Nanobody design against a Cellvibrionaceae Rieske (2Fe-2S) protein

The target is a Rieske (2Fe-2S) protein from Cellvibrionaceae, possibly one domain of it: MFHPLEKLHLLHEGYKRAFKVGHLHLLLIQSEGRTFLIENRCPHMDSPLGNGSVRQDIIRCPKHGIEFNLLTGKGSAPGCLAPLKIFTPAYEGNLIGIVL

The starting nanobody, numbered sequentially along the chain like the target: DVQLVESGGGLVQAGGSLRLSCAASGFTFSNYWMYWGRQAPGKGREWVSGINPNGNVTAYASSVKGRFTISRDNAKNTLYLQMNNLKPEDTALYYCVKPKYPNSVFFDPGGKFSYWGQGTQVTVSS

This is the structural model for those sequences.
Amino acid sequence: MFHPLEKLHLLHEGYKRAFKVGHLHLLLIQSEGRTFLIENRCPHMDSPLGNGSVRQDIIRCPKHGIEFNLLTGKGSAPGCLAPLKIFTPAYEGNLIGIVL
Amino acid sequence: DVQLVESGGGLVQAGGSLRLSCAASGFTFSNYWMYWGRQAPGKGREWVSGINPNGNVTAYASSVKGRFTISRDNAKNTLYLQMNNLKPEDTALYYCVKPKYPNSVFFDPGGKFSYWGQGTQVTVSS
Repeated sequence: MFHPLEKLHLLHEGYKRAFKVGHLHLLLIQSEGRTFLIENRCPHMDSPLGNGSVRQDIIRCPKHGIEFNLLTGKGSAPGCLAPLKIFTPAYEGNLIGIVL
Repeated sequence: DVQLVESGGGLVQAGGSLRLSCAASGFTFSNYWMYWGRQAPGKGREWVSGINPNGNVTAYASSVKGRFTISRDNAKNTLYLQMNNLKPEDTALYYCVKPKYPNSVFFDPGGKFSYWGQGTQVTVSS
């Protein structure tokens, strides 16, 4: 089922907004010409990522400063952290969203 | 190098039709969202339409929806805009636009994260 998040023409540079779809916490990001859809949950201690800084294809968790690659989900911290969940956006008409 | 070459513009009376083409080269065309933008005299660049890589998702500005149809032919590396029921307010320089990255749906009128062709002029007389 398609769940709309935002209108395509409103994804301006610097866009970052959190959404909740059922139990899923999402973060939609437009940064440096790229569009990302990720889980709004740092794999380290489950803190939200919405206030994290984004540059290029890296998001930095605001609580502990762990950085994650937005393309792969891989984190910078040593150890066995689970990767950040990355979603493929879905599209219908003028809308970007997710199919669950 | 990315090249985007628009064609098919011209002078047409109100109510008429034109079909724009954009020949693309220098990148893997089928991996990218593509856009049409336009710039009317004395105005900023305006998003007109977009199409996803495989062509099955299309989006339109409210001012052109129902009148314009975006399409693409990935075998020919060509983007199209069919413009029907043209109005004088459609008069503009029309641009083929490629985002910098494949995972971008962002229309960037500033050009920092997009490539713009030279444009093709569309003039609609009343």

All structures and changes in binding described here are computational predictions, not experimental observations.

Round 1. A59G/Y101W is expected to be a weaker binder than the starting design, which remains the parent. In the parent, A59 in CDR2 rests against target N94, and Y101 in CDR3 lies on target G33 and R34. The variant has no reliable pose, so the lost methyl group and the larger ring are both possible causes.

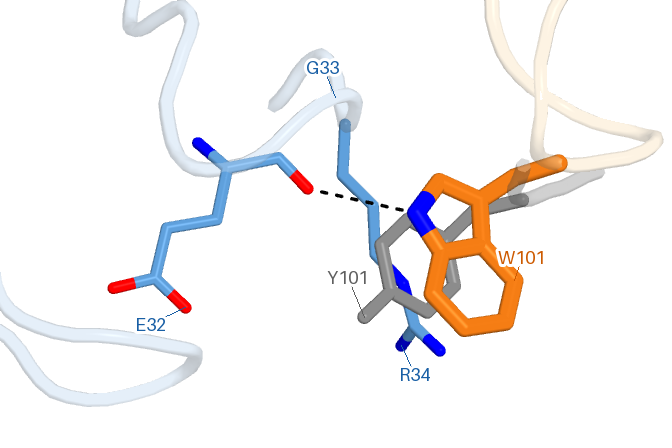
Y101W beside target E32, G33 and R34, with the old side chain gray, the new one orange and the target's residues blue. The close-ups each come from a single predicted structure, whose polar contacts are dashed; the discussion ignores those that don't recur across predictions.

Round 2. Y101H/N103R ranks lower and is dropped. The parent's N103 lies against target R34 and forms a backbone-to-backbone hydrogen bond with target T35. An arginine here would put two positive charges close together, though the complex is too uncertain to confirm that.

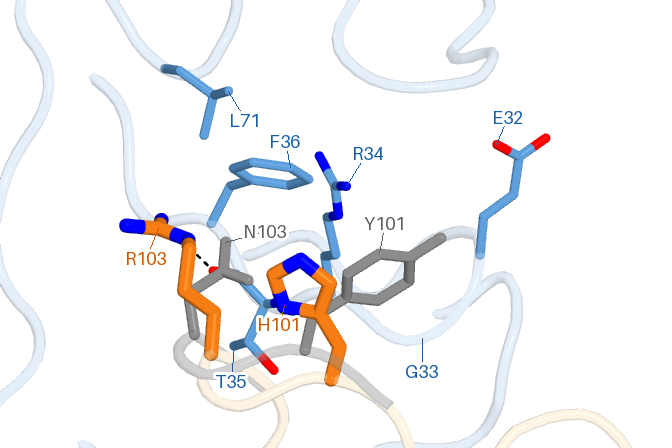
N103R and Y101H with target E32, G33, R34, T35, F36 and L71.

Round 3. T58G/S104D/F113V is expected to reduce affinity sharply. In the parent, T58 only grazes the target, but S104 hydrogen-bonds to the backbone of target G33, and F113 covers target E13, E32 and G33. Aspartate may be unwelcome near that acidic patch, and valine would cover less of it. No dependable pose emerges.

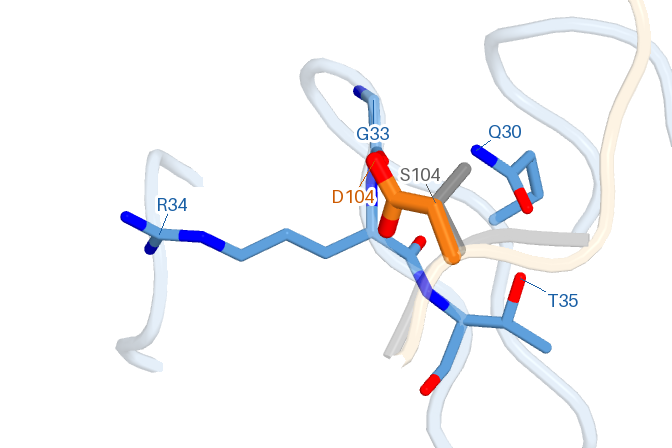
S104D, laid onto the parent's pose, with target Q30, G33, R34 and T35.

Round 4. W33F/F106I ranks below the parent. W33 in CDR1 sits on target L8 and Y91, while F106 in CDR3 spans target L11, H12, E13 and Q30. Both swaps shrink a broad hydrophobic side chain, which may explain why the variant cannot be placed with confidence.

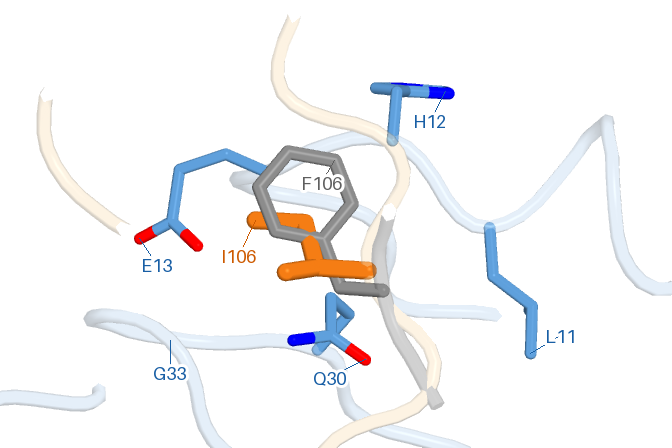
F106I with target L11, H12, E13, Q30 and G33.

Round 5. With V105H/F106L, predicted affinity falls. The parent's V105 nestles against target L8, T35 and Y91, and its backbone hydrogen-bonds to T35. Histidine is larger and more polar than this spot may tolerate, and leucine removes the neighboring ring. The binding mode is unresolved.

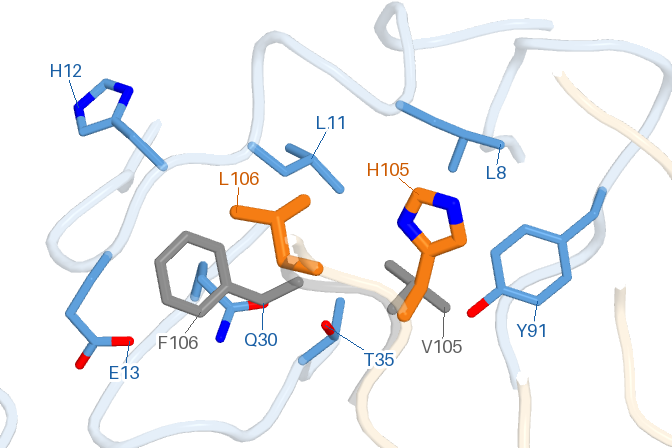
F106L and V105H with target L8, L11, H12, E13, Q30, T35 and Y91.

Round 6. A59T/F113W is expected to be a stronger binder and becomes the parent. T59 still meets target N94, and W113 covers target E13, E32 and G33 as phenylalanine did. Unchanged partners leave the gain unexplained, although either larger side chain could fill its site more fully.

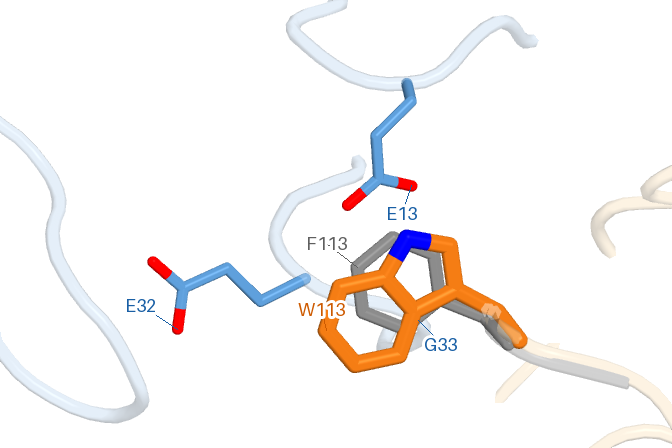
F113W with target E13, E32 and G33.

Round 7. Y101H/S104N/F106Y is expected to enhance affinity, and all three swaps carry forward. H101 stays on target G33 and R34 and adds a hydrogen bond to R34. N104 trades serine's bond to the target G33 backbone for one to target Q30. Y106 keeps target L11, H12 and Q30 but leaves E13, and the binder's N103 backbone gains a bond to target T35. Better polar pairing plausibly helps, though the swaps are not separated here.

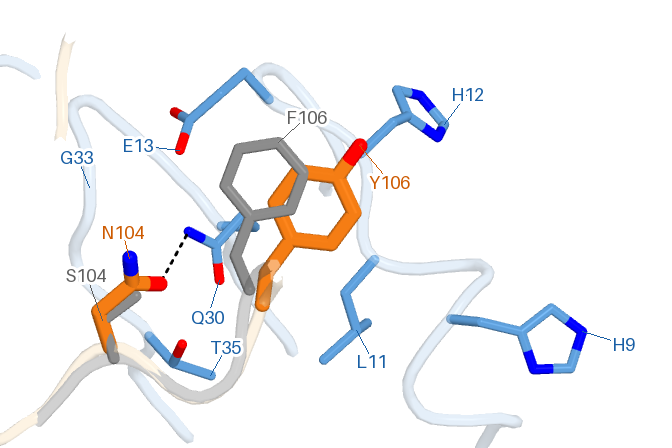
F106Y and S104N with target H9, L11, H12, E13, Q30, G33 and T35.

Round 8. V57R/Y106I ranks far lower, with no trustworthy pose. Arginine puts a long, charged side chain where V57 meets target Y91, and isoleucine removes the ring lying on target L11, H12 and Q30. The loss echoes round 4, but again isoleucine is not tested alone.

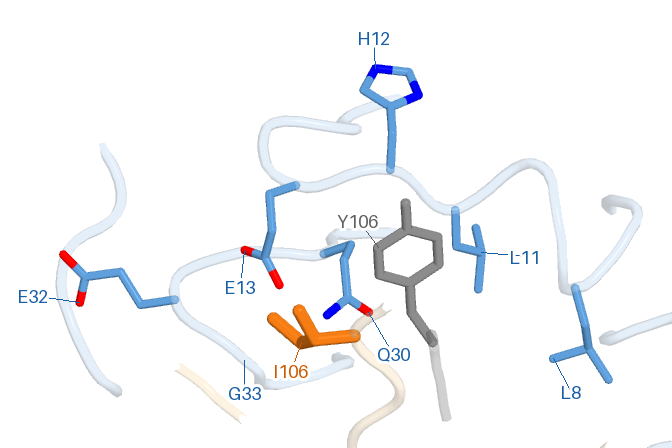
Y106I, laid onto the parent's pose, with target L8, L11, H12, E13, Q30, E32 and G33.

Round 9. W33V/W113H is expected to be a much weaker binder. It gives up both the tryptophan on target L8 and Y91 and the one on target E13, E32 and G33. New contacts cannot be assigned, but smaller side chains probably leave these patches poorly covered.

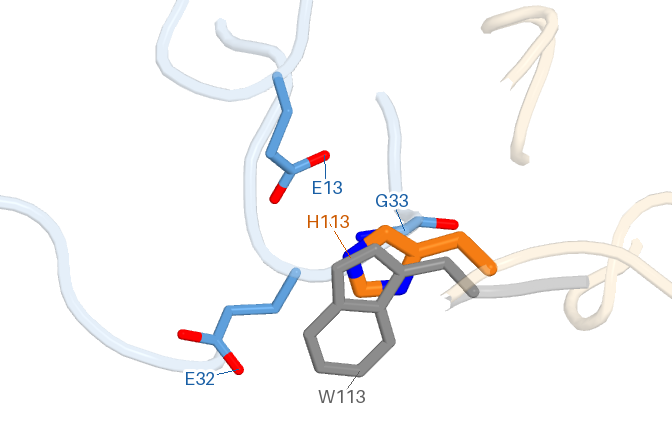
W113H with target E13, E32 and G33.

Round 10. H101Y ranks about level with the parent, so histidine stays. Tyrosine keeps the contact with target G33 and R34 but loses the hydrogen bond to R34. That bond therefore seems to matter little, and the gain in round 7 more likely comes from N104, Y106 or both.

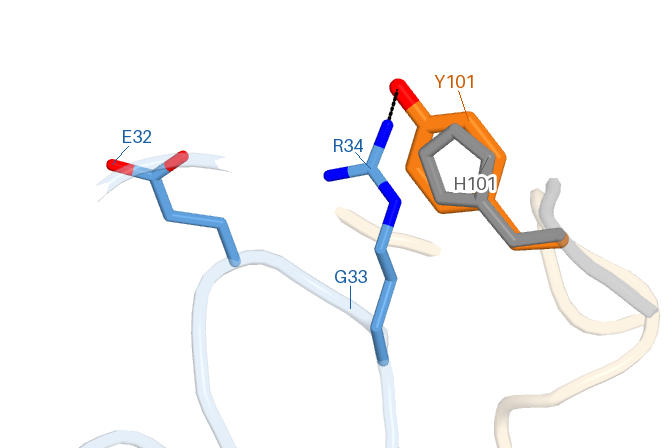
H101Y with target E32, G33 and R34.

Round 11. N104K alone is expected to reduce affinity greatly. The parent's N104 hydrogen-bonds to target Q30 and lies against target G33. Lysine yields no credible pose, perhaps because it is too long or brings positive charge near target R34. Together with round 3, this suggests the site prefers a small, neutral, polar residue.

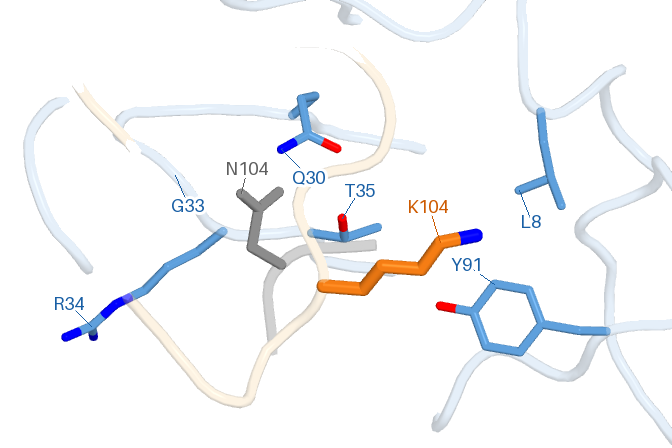
N104K with target L8, Q30, G33, R34, T35 and Y91.

Round 12. H101Y/V105L/Y106R ranks well below the parent, and its placement is uncertain. Since H101Y is neutral alone, suspicion falls on the other swaps. Leucine may crowd valine's niche among target L8, T35 and Y91, while arginine replaces the aromatic ring on target L11 and H12 with a flexible, charged chain.

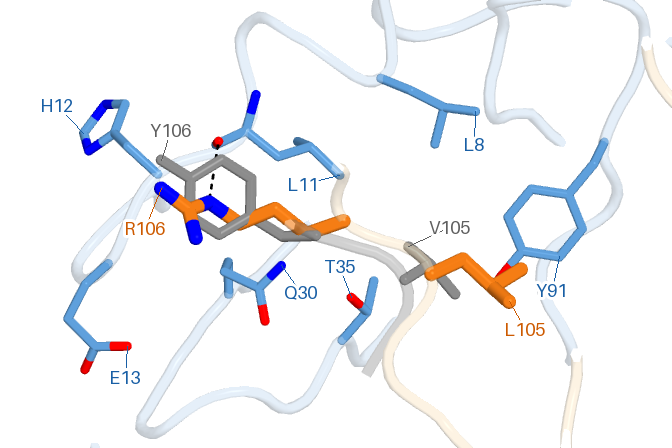
Y106R and V105L with target L8, L11, H12, E13, Q30, T35 and Y91.

Round 13. For T58I/N103D/Y106D, the expected binding is far weaker. T58 is peripheral, but N103 pairs with target T35 and Y106 supplies broad packing. D103 might attract target R34, whereas D106 removes a ring and puts negative charge near target E13. Without a settled pose, these effects cannot be separated.

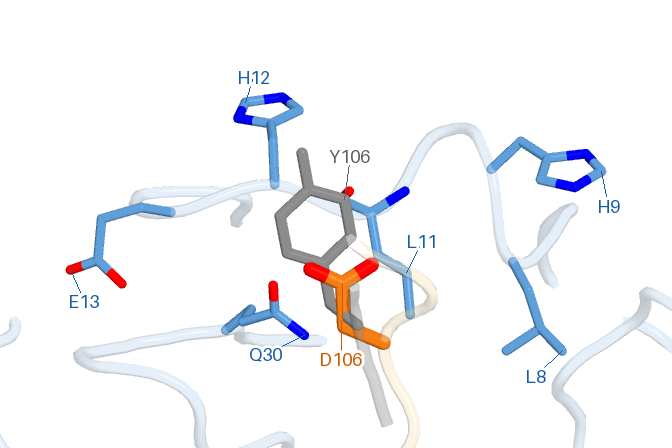
Y106D with target L8, H9, L11, H12, E13 and Q30.

Round 14. V57I/V105F/W113D ranks much lower and has no convincing pose. Isoleucine is a modest change beside target Y91. Phenylalanine, however, may overfill valine's place against target L8 and T35, and aspartate replaces tryptophan with a charge likely to repel target E13 and E32.

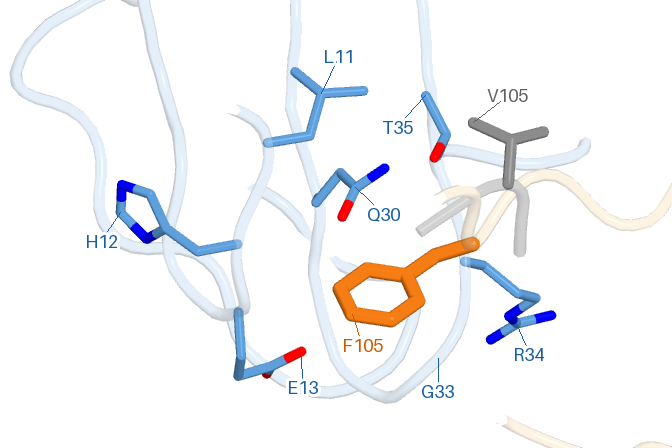
V105F with target L11, H12, E13, Q30, G33, R34 and T35.

Round 15. V105P is expected to enhance affinity and becomes the parent. Proline keeps valine's packing on target L8, T35 and Y91 but, lacking a backbone NH, loses the hydrogen bond to T35. The surrounding CDR3 contacts shift: N103 releases target R34 and T35, while N104 now meets R34 and bonds to the T35 backbone. H101 gains a bond to the target E32 backbone, and Y106 in this design bonds to the target E13 backbone. Proline may hold the loop in a favorable shape without adding bulk.

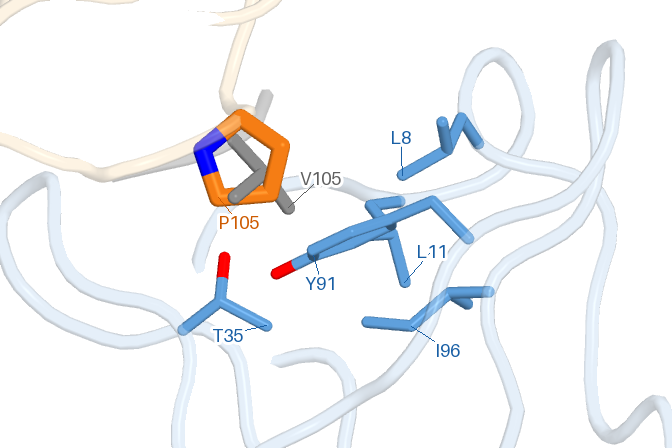
V105P with target L8, L11, T35, Y91 and I96.

Round 16. W33F/T59Y is expected to be a far weaker binder. F33 keeps target Y91 but loses L8, which Y59 now reaches in addition to N94. In CDR3, H101, N104 and Y106 lose their bonds to the backbone of target E32, T35 and E13 respectively, and N104 bonds to the G33 backbone instead. Covering L8 from another position apparently does not make up for these losses.

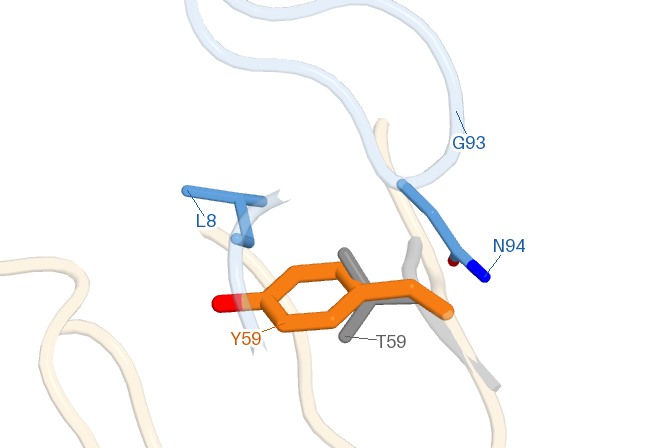
T59Y with target L8, G93 and N94.

Round 17. P105V/Y106F/W113F ranks far lower, leaving the parent in place. V105 and N103 recover their hydrogen bonds to target T35, but H101 loses its bonds to target E32 and R34. F106 has no hydroxyl and loses the bond to the target E13 backbone, along with packing on E13 and G33. F113 keeps tryptophan's partners. The drop is consistent with the earlier gains at these positions, without isolating any of them.

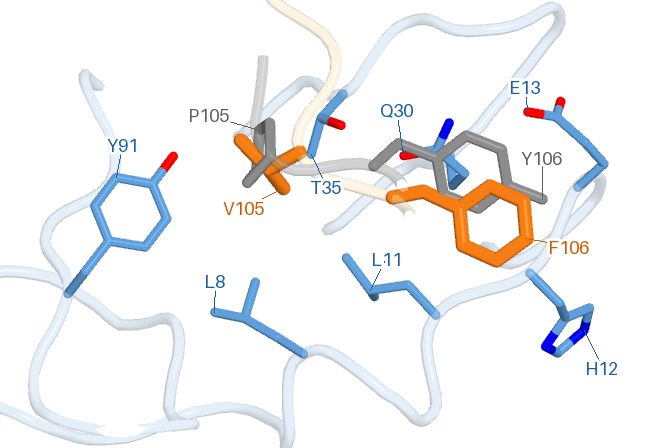
Y106F and P105V with target L8, L11, H12, E13, Q30, T35 and Y91.

The best design comes from round 15 and carries A59T/Y101H/S104N/V105P/F106Y/F113W. It ranks far above the start and has a confidently predicted interface.

Its sequence is: DVQLVESGGGLVQAGGSLRLSCAASGFTFSNYWMYWGRQAPGKGREWVSGINPNGNVTTYASSVKGRFTISRDNAKNTLYLQMNNLKPEDTALYYCVKPKHPNNPYFDPGGKWSYWGQGTQVTVSS

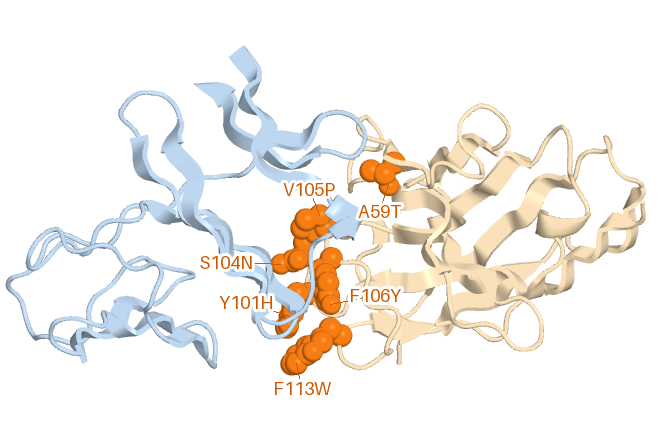
The final complex, with the target pale blue, the binder pale orange and the side chains that differ from the start as orange spheres.

The predictions favor a binder whose CDR3 carries most of the interface. Position 105 suits a compact nonpolar residue against target L8, T35 and Y91, with proline preferred to valine. Position 104 suits a small, neutral hydrogen-bonding residue, such as asparagine beside target R34 and T35. Aromatics are favored at 106, where tyrosine lies across target L11, H12, E13 and Q30, and at 113, where tryptophan covers target E13, E32 and G33. At 101, histidine and tyrosine rank alike where directly compared.

Outside CDR3, the favored design keeps W33 on target L8 and Y91, V57 on Y91 and T59 on N94. Framework W47 meets target H9, and the backbone of Y60 bonds to target N94, though neither position is varied.

The predictions argue against charge at 104, 106 or 113, bulk at 105, a smaller residue at 33, and loss of the large rings at 106 and 113. Only V105P and N104K show a gain or loss in isolation, so the other preferences are inferred from combined swaps.